The surface this binder covers is a largely helical patch on a Rap1a/Tai family immunity protein from Paraburkholderia, with a nonpolar middle and charged and polar groups around it. The binder, a 75-residue minibinder, lays its first and third helices across the patch. All structures and effects on binding here come from computation, with nothing measured in a lab.

Target sequence: MKRLSCLVALSCALVSSGVAAQGLENAATFYNACKTPENLDLCAMFLAGYTSGARVQAVVSRQRELYCMPPDTTHKQKLDTVLSYMSTVPAGQTQPTASLVYKAFVRAWPCR

Starting binder: MKKSLEEILEEYIKLKKEIKGLSQEERRERIYEFLKKNFDPSNAVYYGFVDVLVERGALTKESGEKIIEEKEKEQ

Predicted structure:
Amino acid sequence: MKRLSCLVALSCALVSSGVAAQGLENAATFYNACKTPENLDLCAMFLAGYTSGARVQAVVSRQRELYCMPPDTTHKQKLDTVLSYMSTVPAGQTQPTASLVYKAFVRAWPCR
Amino acid sequence: MKKSLEEILEEYIKLKKEIKGLSQEERRERIYEFLKKNFDPSNAVYYGFVDVLVERGALTKESGEKIIEEKEKEQ
Repeated sequence: MKRLSCLVALSCALVSSGVAAQGLENAATFYNACKTPENLDLCAMFLAGYTSGARVQAVVSRQRELYCMPPDTTHKQKLDTVLSYMSTVPAGQTQPTASLVYKAFVRAWPCR
Repeated sequence: MKKSLEEILEEYIKLKKEIKGLSQEERRERIYEFLKKNFDPSNAVYYGFVDVLVERGALTKESGEKIIEEKEKEQ
């Protein structure tokens, strides 16, 4: 009865405290997880891995990146740029994190 | 065989849970040992991870440089 309802609420709270790396590919999940200070290192690591993979793919495909990020840009600056851009996207949209990361970087660091 | 970004992040998530509540010095030691065990110089993801951890203060710059140097010599 009421005590069972409290146990269900505790279970929901425990689930909400966890982060799975697989979910970070969804932009809404990324935004909600990564605006939490506890997760900033994980989120910066995700971005660093994602941008490393995107660079390799661009070289292999003989394509240029469409943004011109200064080489001394910090990982925190990259994350803050992505989160700031994501805050302008309507809540509830399902989009790939990679798509919004790319758009955020092009907006912040255009190449002319 | 290279681990994916998601596989490496899941291992890091498990580490974070294990070290939660430890002092900053103890967390740095555990992160250093994690990287000593797992860093793979053929996988660019690990170079980015070291940079992030150093910037965040979770790993010292000296420790990051030492790990990279040792692991590259093993190749």

Every change is made in the binder, and each mutant is compared with the parent, meaning the best design so far.

Does Leu5Ala + Leu9Phe improve binding? No, it is predicted to make binding worse. In the parent's first helix, Leu5 rests on the target's Phe46 and Gly49, and Leu9 on its Ala21, Leu42 and Phe46. The mutant cannot be placed reliably. Shrinking one leucine and enlarging the other may spoil the fit, but their effects cannot be separated.

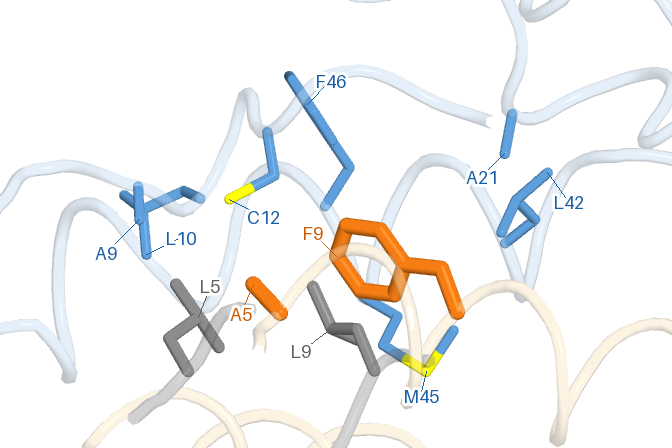
Leu5Ala + Leu9Phe near the target's Ala21, Leu42 and Phe46, with old side chains gray, new ones orange and target residues blue. These views use one predicted model apiece and draw its polar contacts as dashes; the text follows the consensus of the predictions, so the two can differ.

Is Phe49His worse at binding than the parent? No, it is predicted to be better. In the third helix, histidine keeps phenylalanine's contact with the target's Met45 and adds a hydrogen bond to that residue's backbone. The smaller ring and the new bond may both help. Elsewhere, the binder's Glu10 gains a hydrogen bond to the target's Gln22 backbone, and Val45 replaces Leu5 against the target's Gly49. This mutant becomes the parent.

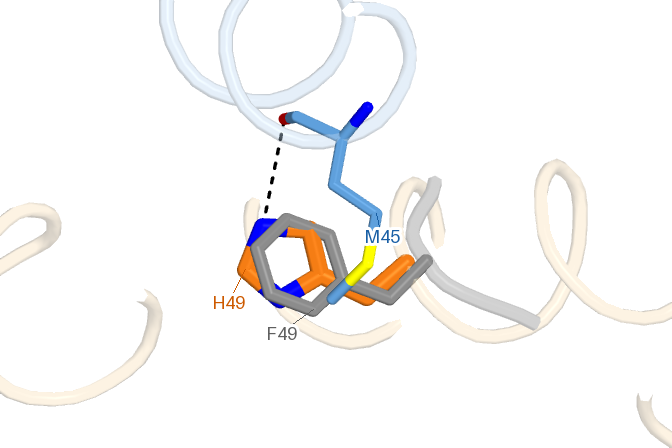
Phe49His beside the target's Met45.

How does Glu10Pro alter the interaction? The modelled interaction is diminished, and the binder's position becomes uncertain. Glu10 lies against the target's Ala20 and Ala21 and hydrogen-bonds to the backbone of Ala21 and Gln22. Proline offers no such bonds and probably strains the first helix.

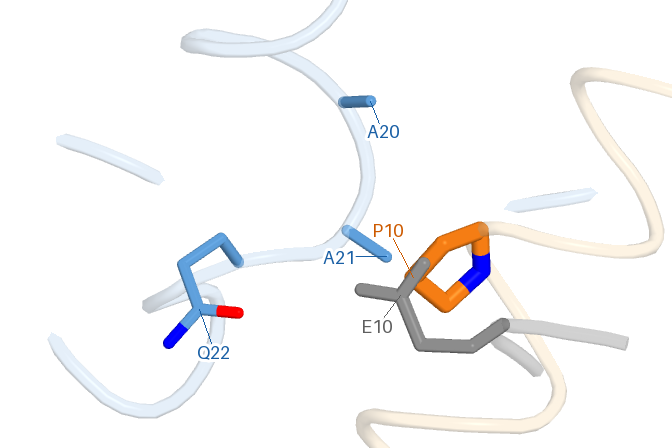
Glu10Pro with the target's Ala20, Ala21 and Gln22.

Does His49Tyr compromise binding? Yes, predicted binding is severely compromised, with no dependable arrangement of the two chains. Tyrosine can form hydrogen bonds, but its hydroxyl sits beyond a larger ring, which may be too much for the space histidine fills beside the target's Met45.

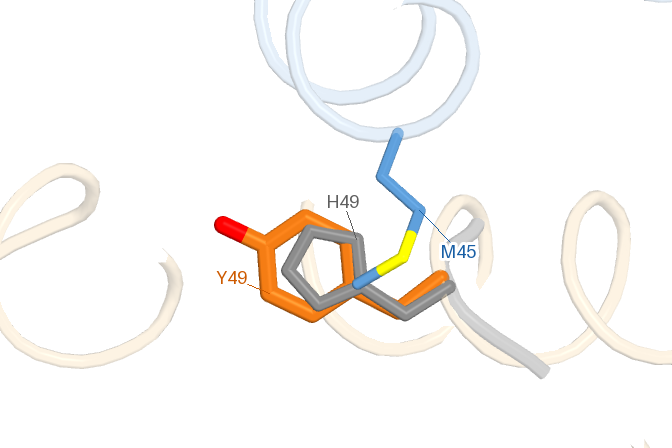
His49Tyr next to the target's Met45.

Could Leu9Gln cost the binder some of its grip? Yes, the grip is expected to loosen. Leu9 nestles among the target's Leu42, Met45 and Phe46, and the mutant finds no convincing placement. A polar amide is probably a poor exchange for leucine among such oily neighbours.

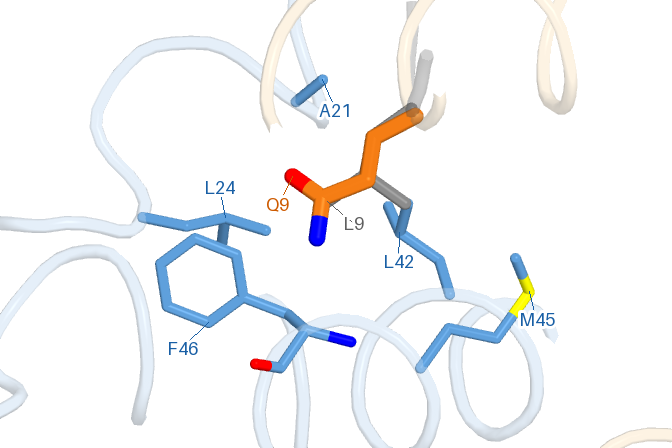
Leu9Gln among the target's Leu42, Met45 and Phe46.

What happens to binding with Glu55Asp? Predicted binding gets weaker, and the docking is left in doubt. From the third helix, Glu55 touches the target's Thr74 and His75 and hydrogen-bonds to the backbone of His75 and Lys76. Aspartate keeps the charge but is one carbon shorter, which suggests that reach matters.

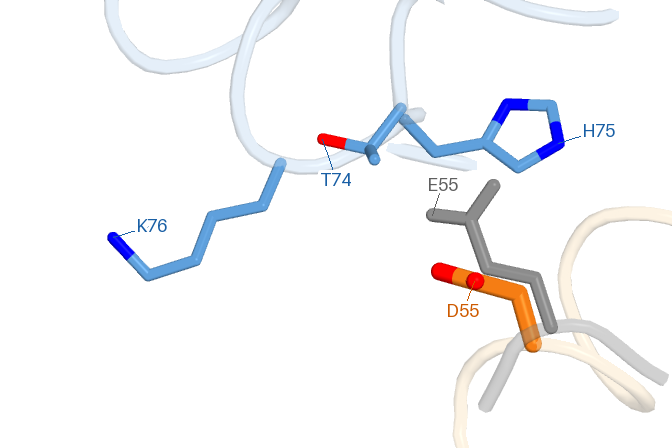
Glu55Asp by the target's Thr74, His75 and Lys76.

Does Tyr12Asn improve binding? No, it is predicted to make binding far worse, leaving no trustworthy complex. Tyr12, in the first helix, lays its ring against the target's Asp41 and Met45 and hydrogen-bonds to Asp41. Asparagine is polar but probably too small to do both jobs.

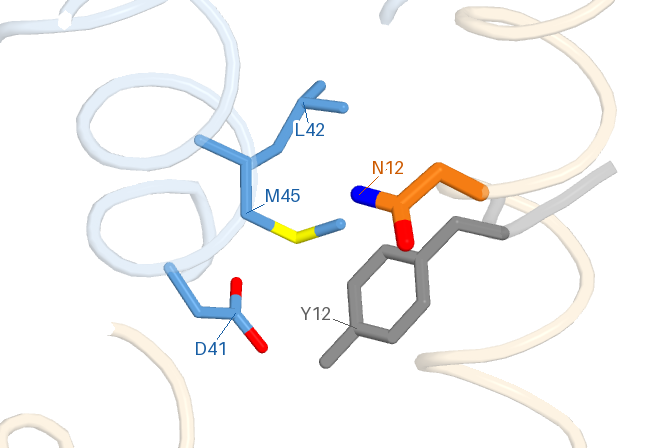
Tyr12Asn laid onto the parent's pose, with the target's Asp41 and Met45.

Is Leu5His + Leu9Met worse at binding than the parent? No, the two are comparable in the prediction. His5 meets the target's Phe46, which Leu5 only grazes in this parent, and Met9 keeps leucine's contacts with the target's Leu42, Met45 and Phe46. The binder's Glu10 loses its bond to the target's Gln22. Flexible, nonpolar methionine seems a fair substitute, but the parent stays.

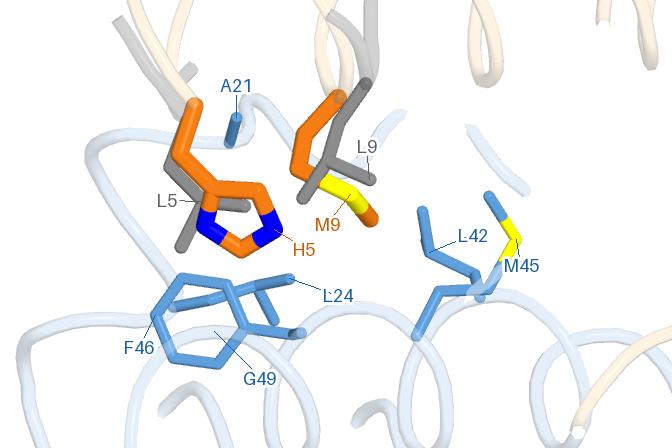
Leu5His + Leu9Met with the target's Leu42, Met45 and Phe46.

How does Glu6Met alter the interaction? The computed interaction is enhanced. Glu6, in the first helix, touches the target's Ala21 and Gln22 and hydrogen-bonds to Gln22. Methionine gives up that bond but keeps both neighbours and also reaches the target's Glu25 and Phe46. The gain plausibly comes from nonpolar contact and from removing a negative charge near Glu25. Although the binder's Glu10 loses its bond to the Gln22 backbone, this mutant is the new parent.

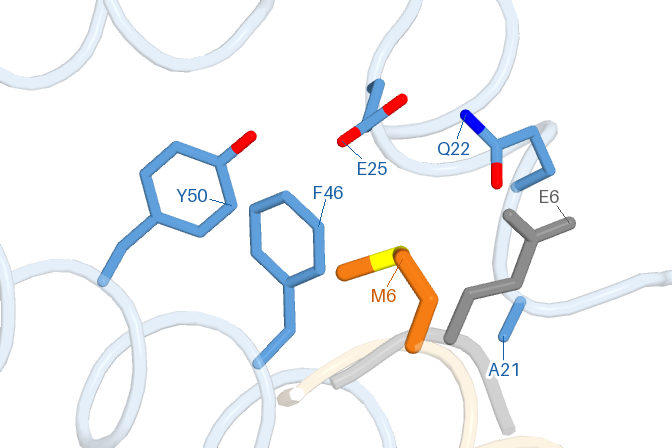
Glu6Met with the target's Ala21, Gln22, Glu25 and Phe46.

Does Tyr12Leu + Val52Gly compromise binding? Yes, predicted binding suffers badly, and no reliable pose emerges. Leucine cannot make Tyr12's hydrogen bond to the target's Asp41. Glycine removes the side chain that Val52 sets against the target's Ala44, Met45 and His75, and may loosen the third helix. Either change could be responsible.

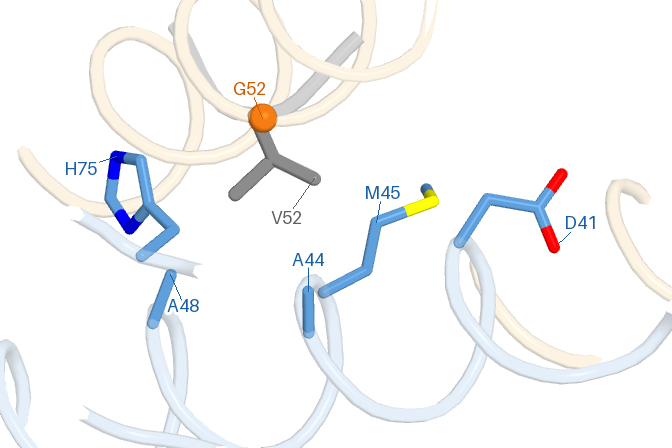
Val52Gly laid onto the parent's pose, with the target's Ala44, Met45 and His75.

Could Asp51Lys cost the binder some of its grip? Yes, the modelled grip loosens sharply, and where the binder sits is unclear. Asp51, in the third helix, touches and hydrogen-bonds to the target's His75. A long, positive side chain is probably a poor replacement for a short acid at that histidine.

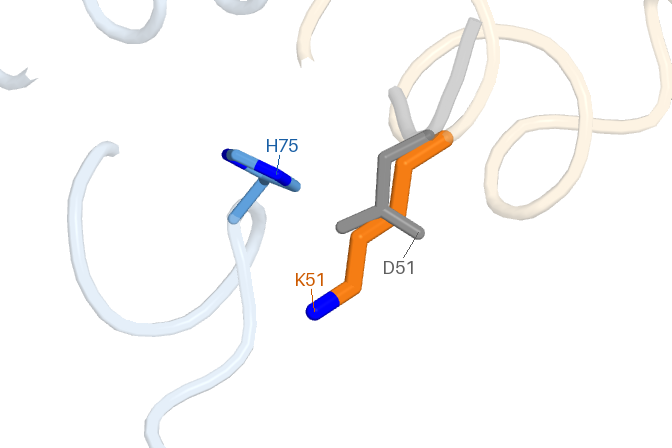
Asp51Lys beside the target's His75.

What happens to binding with Val45Tyr + His49Phe? It is predicted to weaken. In the third helix, Tyr45 touches the target's Gly49 just as valine does. The binder's Phe49 still meets the target's Met45 but lacks histidine's backbone hydrogen bond. That fits the earlier preference for histidine over phenylalanine, though the tyrosine may contribute too.

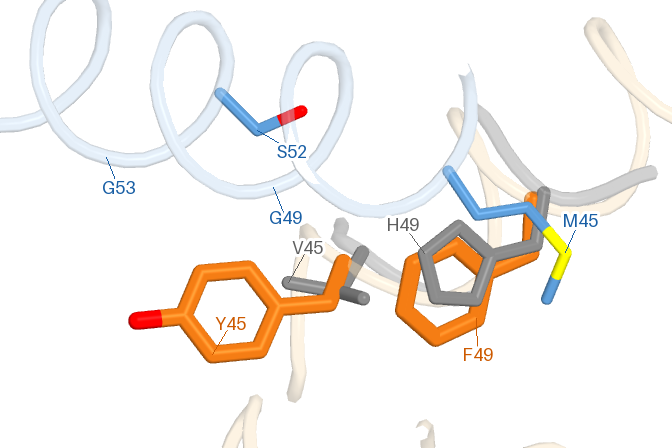
Val45Tyr + His49Phe with the target's Met45 and Gly49.

Does Glu10Met improve binding? No, the prediction is worse. Glu10 contacts the target's Ala20 and Ala21 and hydrogen-bonds to the Ala21 backbone, whereas methionine merely brushes the target's Gln22. The swap that helps at position 6 likely hurts here because it removes a backbone bond and gains almost no contact.

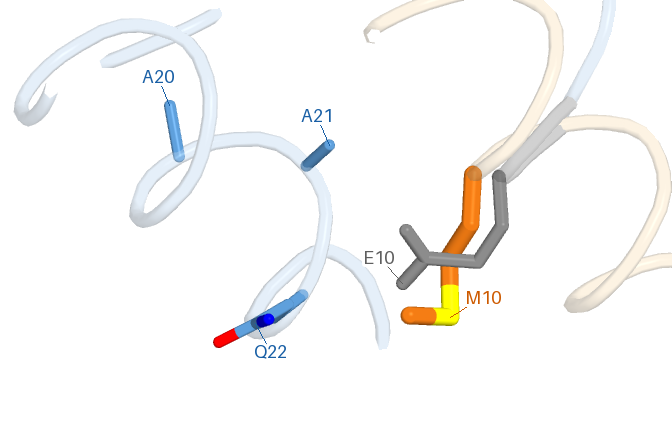
Glu10Met near the target's Ala20, Ala21 and Gln22.

Is Asp51Leu + Glu55Leu worse at binding than the parent? Yes, far worse by prediction, with no credible docking. Between them, the two acids hydrogen-bond to the target's His75 and Lys76, which leucine side chains cannot do. This polar edge seems to need polar partners, though each change's share is unknown.

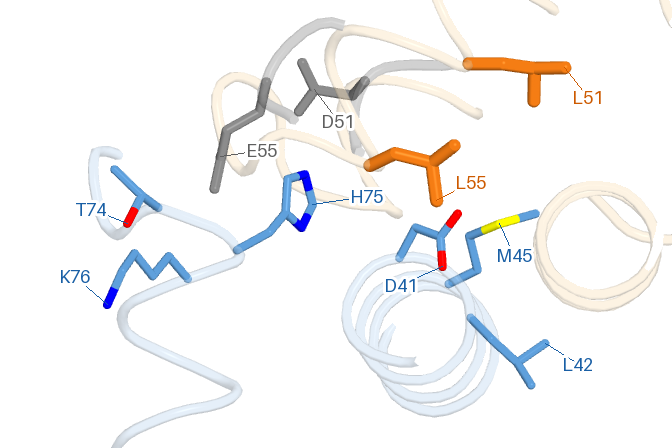
Asp51Leu + Glu55Leu laid onto the parent's pose, with the target's Thr74, His75 and Lys76.

How does Ala44Gln + His49Met alter the interaction? The predicted interaction is greatly enhanced. In the third helix, Gln44 only skims the target's Ser52, as alanine does, while Met49 stays against the target's Met45 without histidine's hydrogen bond. The binder's Val52 gains contact with the target's Asp41, while Glu10 leaves the target's Ala20 and Val45 leaves its Gly49. These contacts do not explain so large a gain. A flexible chain may fit better than a ring at position 49, but neither change is tested alone. Both pass into the new parent.

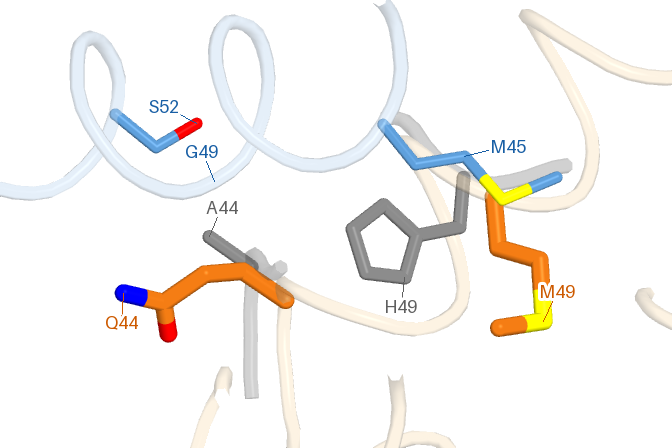
Ala44Gln + His49Met with the target's Met45, Gly49 and Ser52.

Does Tyr12Val compromise binding? Yes, heavily in the prediction, and the complex cannot be modelled with confidence. Valine has neither tyrosine's hydroxyl for the target's Asp41 nor its broad ring for Met45. Together with the asparagine result, this suggests that no small side chain, polar or oily, readily does the job.

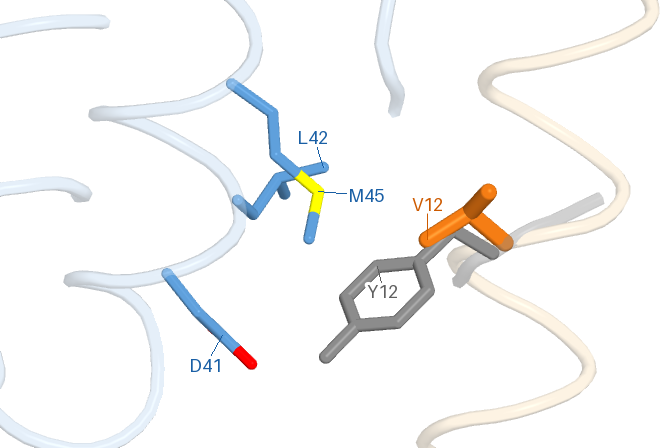
Tyr12Val laid onto the parent's pose, with the target's Asp41 and Met45.

Could Leu9Ile + Glu55Lys cost the binder some of its grip? Yes, a great deal of its expected grip. Ile9 keeps the target's Ala21, Leu42 and Met45 but loses Phe46, which the binder's Leu5 picks up. Lys55 hardly reaches the target's His75 and loses Glu55's Thr74 contact and both backbone hydrogen bonds. That looks the larger loss, though the changes are not separated.

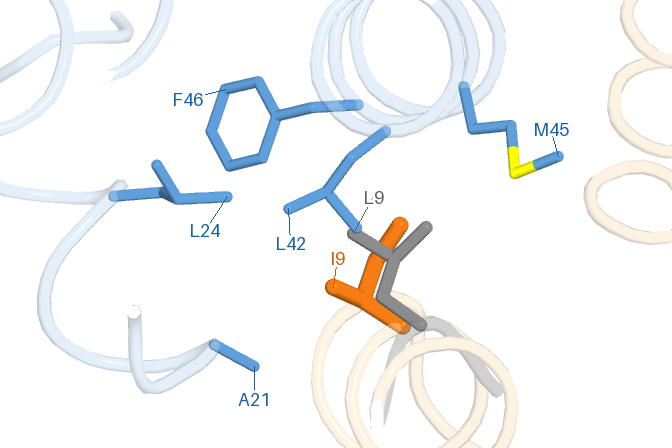
Leu9Ile among the target's Ala21, Leu42, Met45 and Phe46.

What happens to binding with Glu10Lys? Modelled binding gets much weaker. Lysine loses the hydrogen bond to the target's Ala21 backbone and keeps only a glancing contact there. The binder's Leu9 also slips off Ala21, and Asp51 loses its bond to the target's His75, so the disturbance appears to spread across the interface.

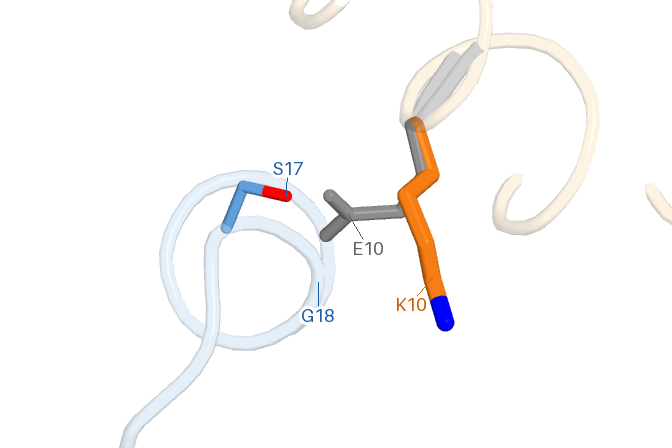
Glu10Lys with the target's Ser17 and Gly18, the old binder laid onto the new pose.

The best design overall carries Glu6Met + Ala44Gln + Phe49Met, with position 49 having passed through histidine. It is predicted to bind far better than the starting binder, and its interface is modelled with confidence.

Final binder: MKKSLMEILEEYIKLKKEIKGLSQEERRERIYEFLKKNFDPSNQVYYGMVDVLVERGALTKESGEKIIEEKEKEQ

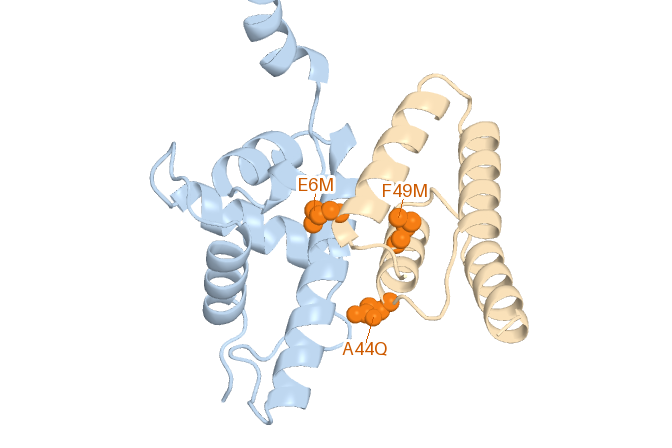
The whole final complex, with the target pale blue, the binder pale orange and side chains that differ from the start as orange spheres.

What does this target want from a binder? The predictions favor nonpolar side chains over its Leu42, Met45 and Phe46: methionine at binder position 6, leucine or perhaps methionine at 9, and methionine at 49, the last seen only alongside Gln44. The binder's Ile13, Val52 and Leu53 complete this core, though none is changed alone.

Around the core, the predictions favor keeping the binder's Tyr12 for the target's Asp41 and Met45, Glu10 for the Ala21 backbone, Asp51 for His75, and a full-length Glu55 for the His75 and Lys76 backbone. The binder's Lys16 and Lys20 form modelled salt bridges with the target's Asp41 and Glu38, respectively, but go untested. The predictions argue against a smaller residue at 12, glutamine at 9, a large aromatic ring at 49, proline or methionine at 10, a shorter acid at 55, and lysine in place of the acids at 10, 51 and probably 55.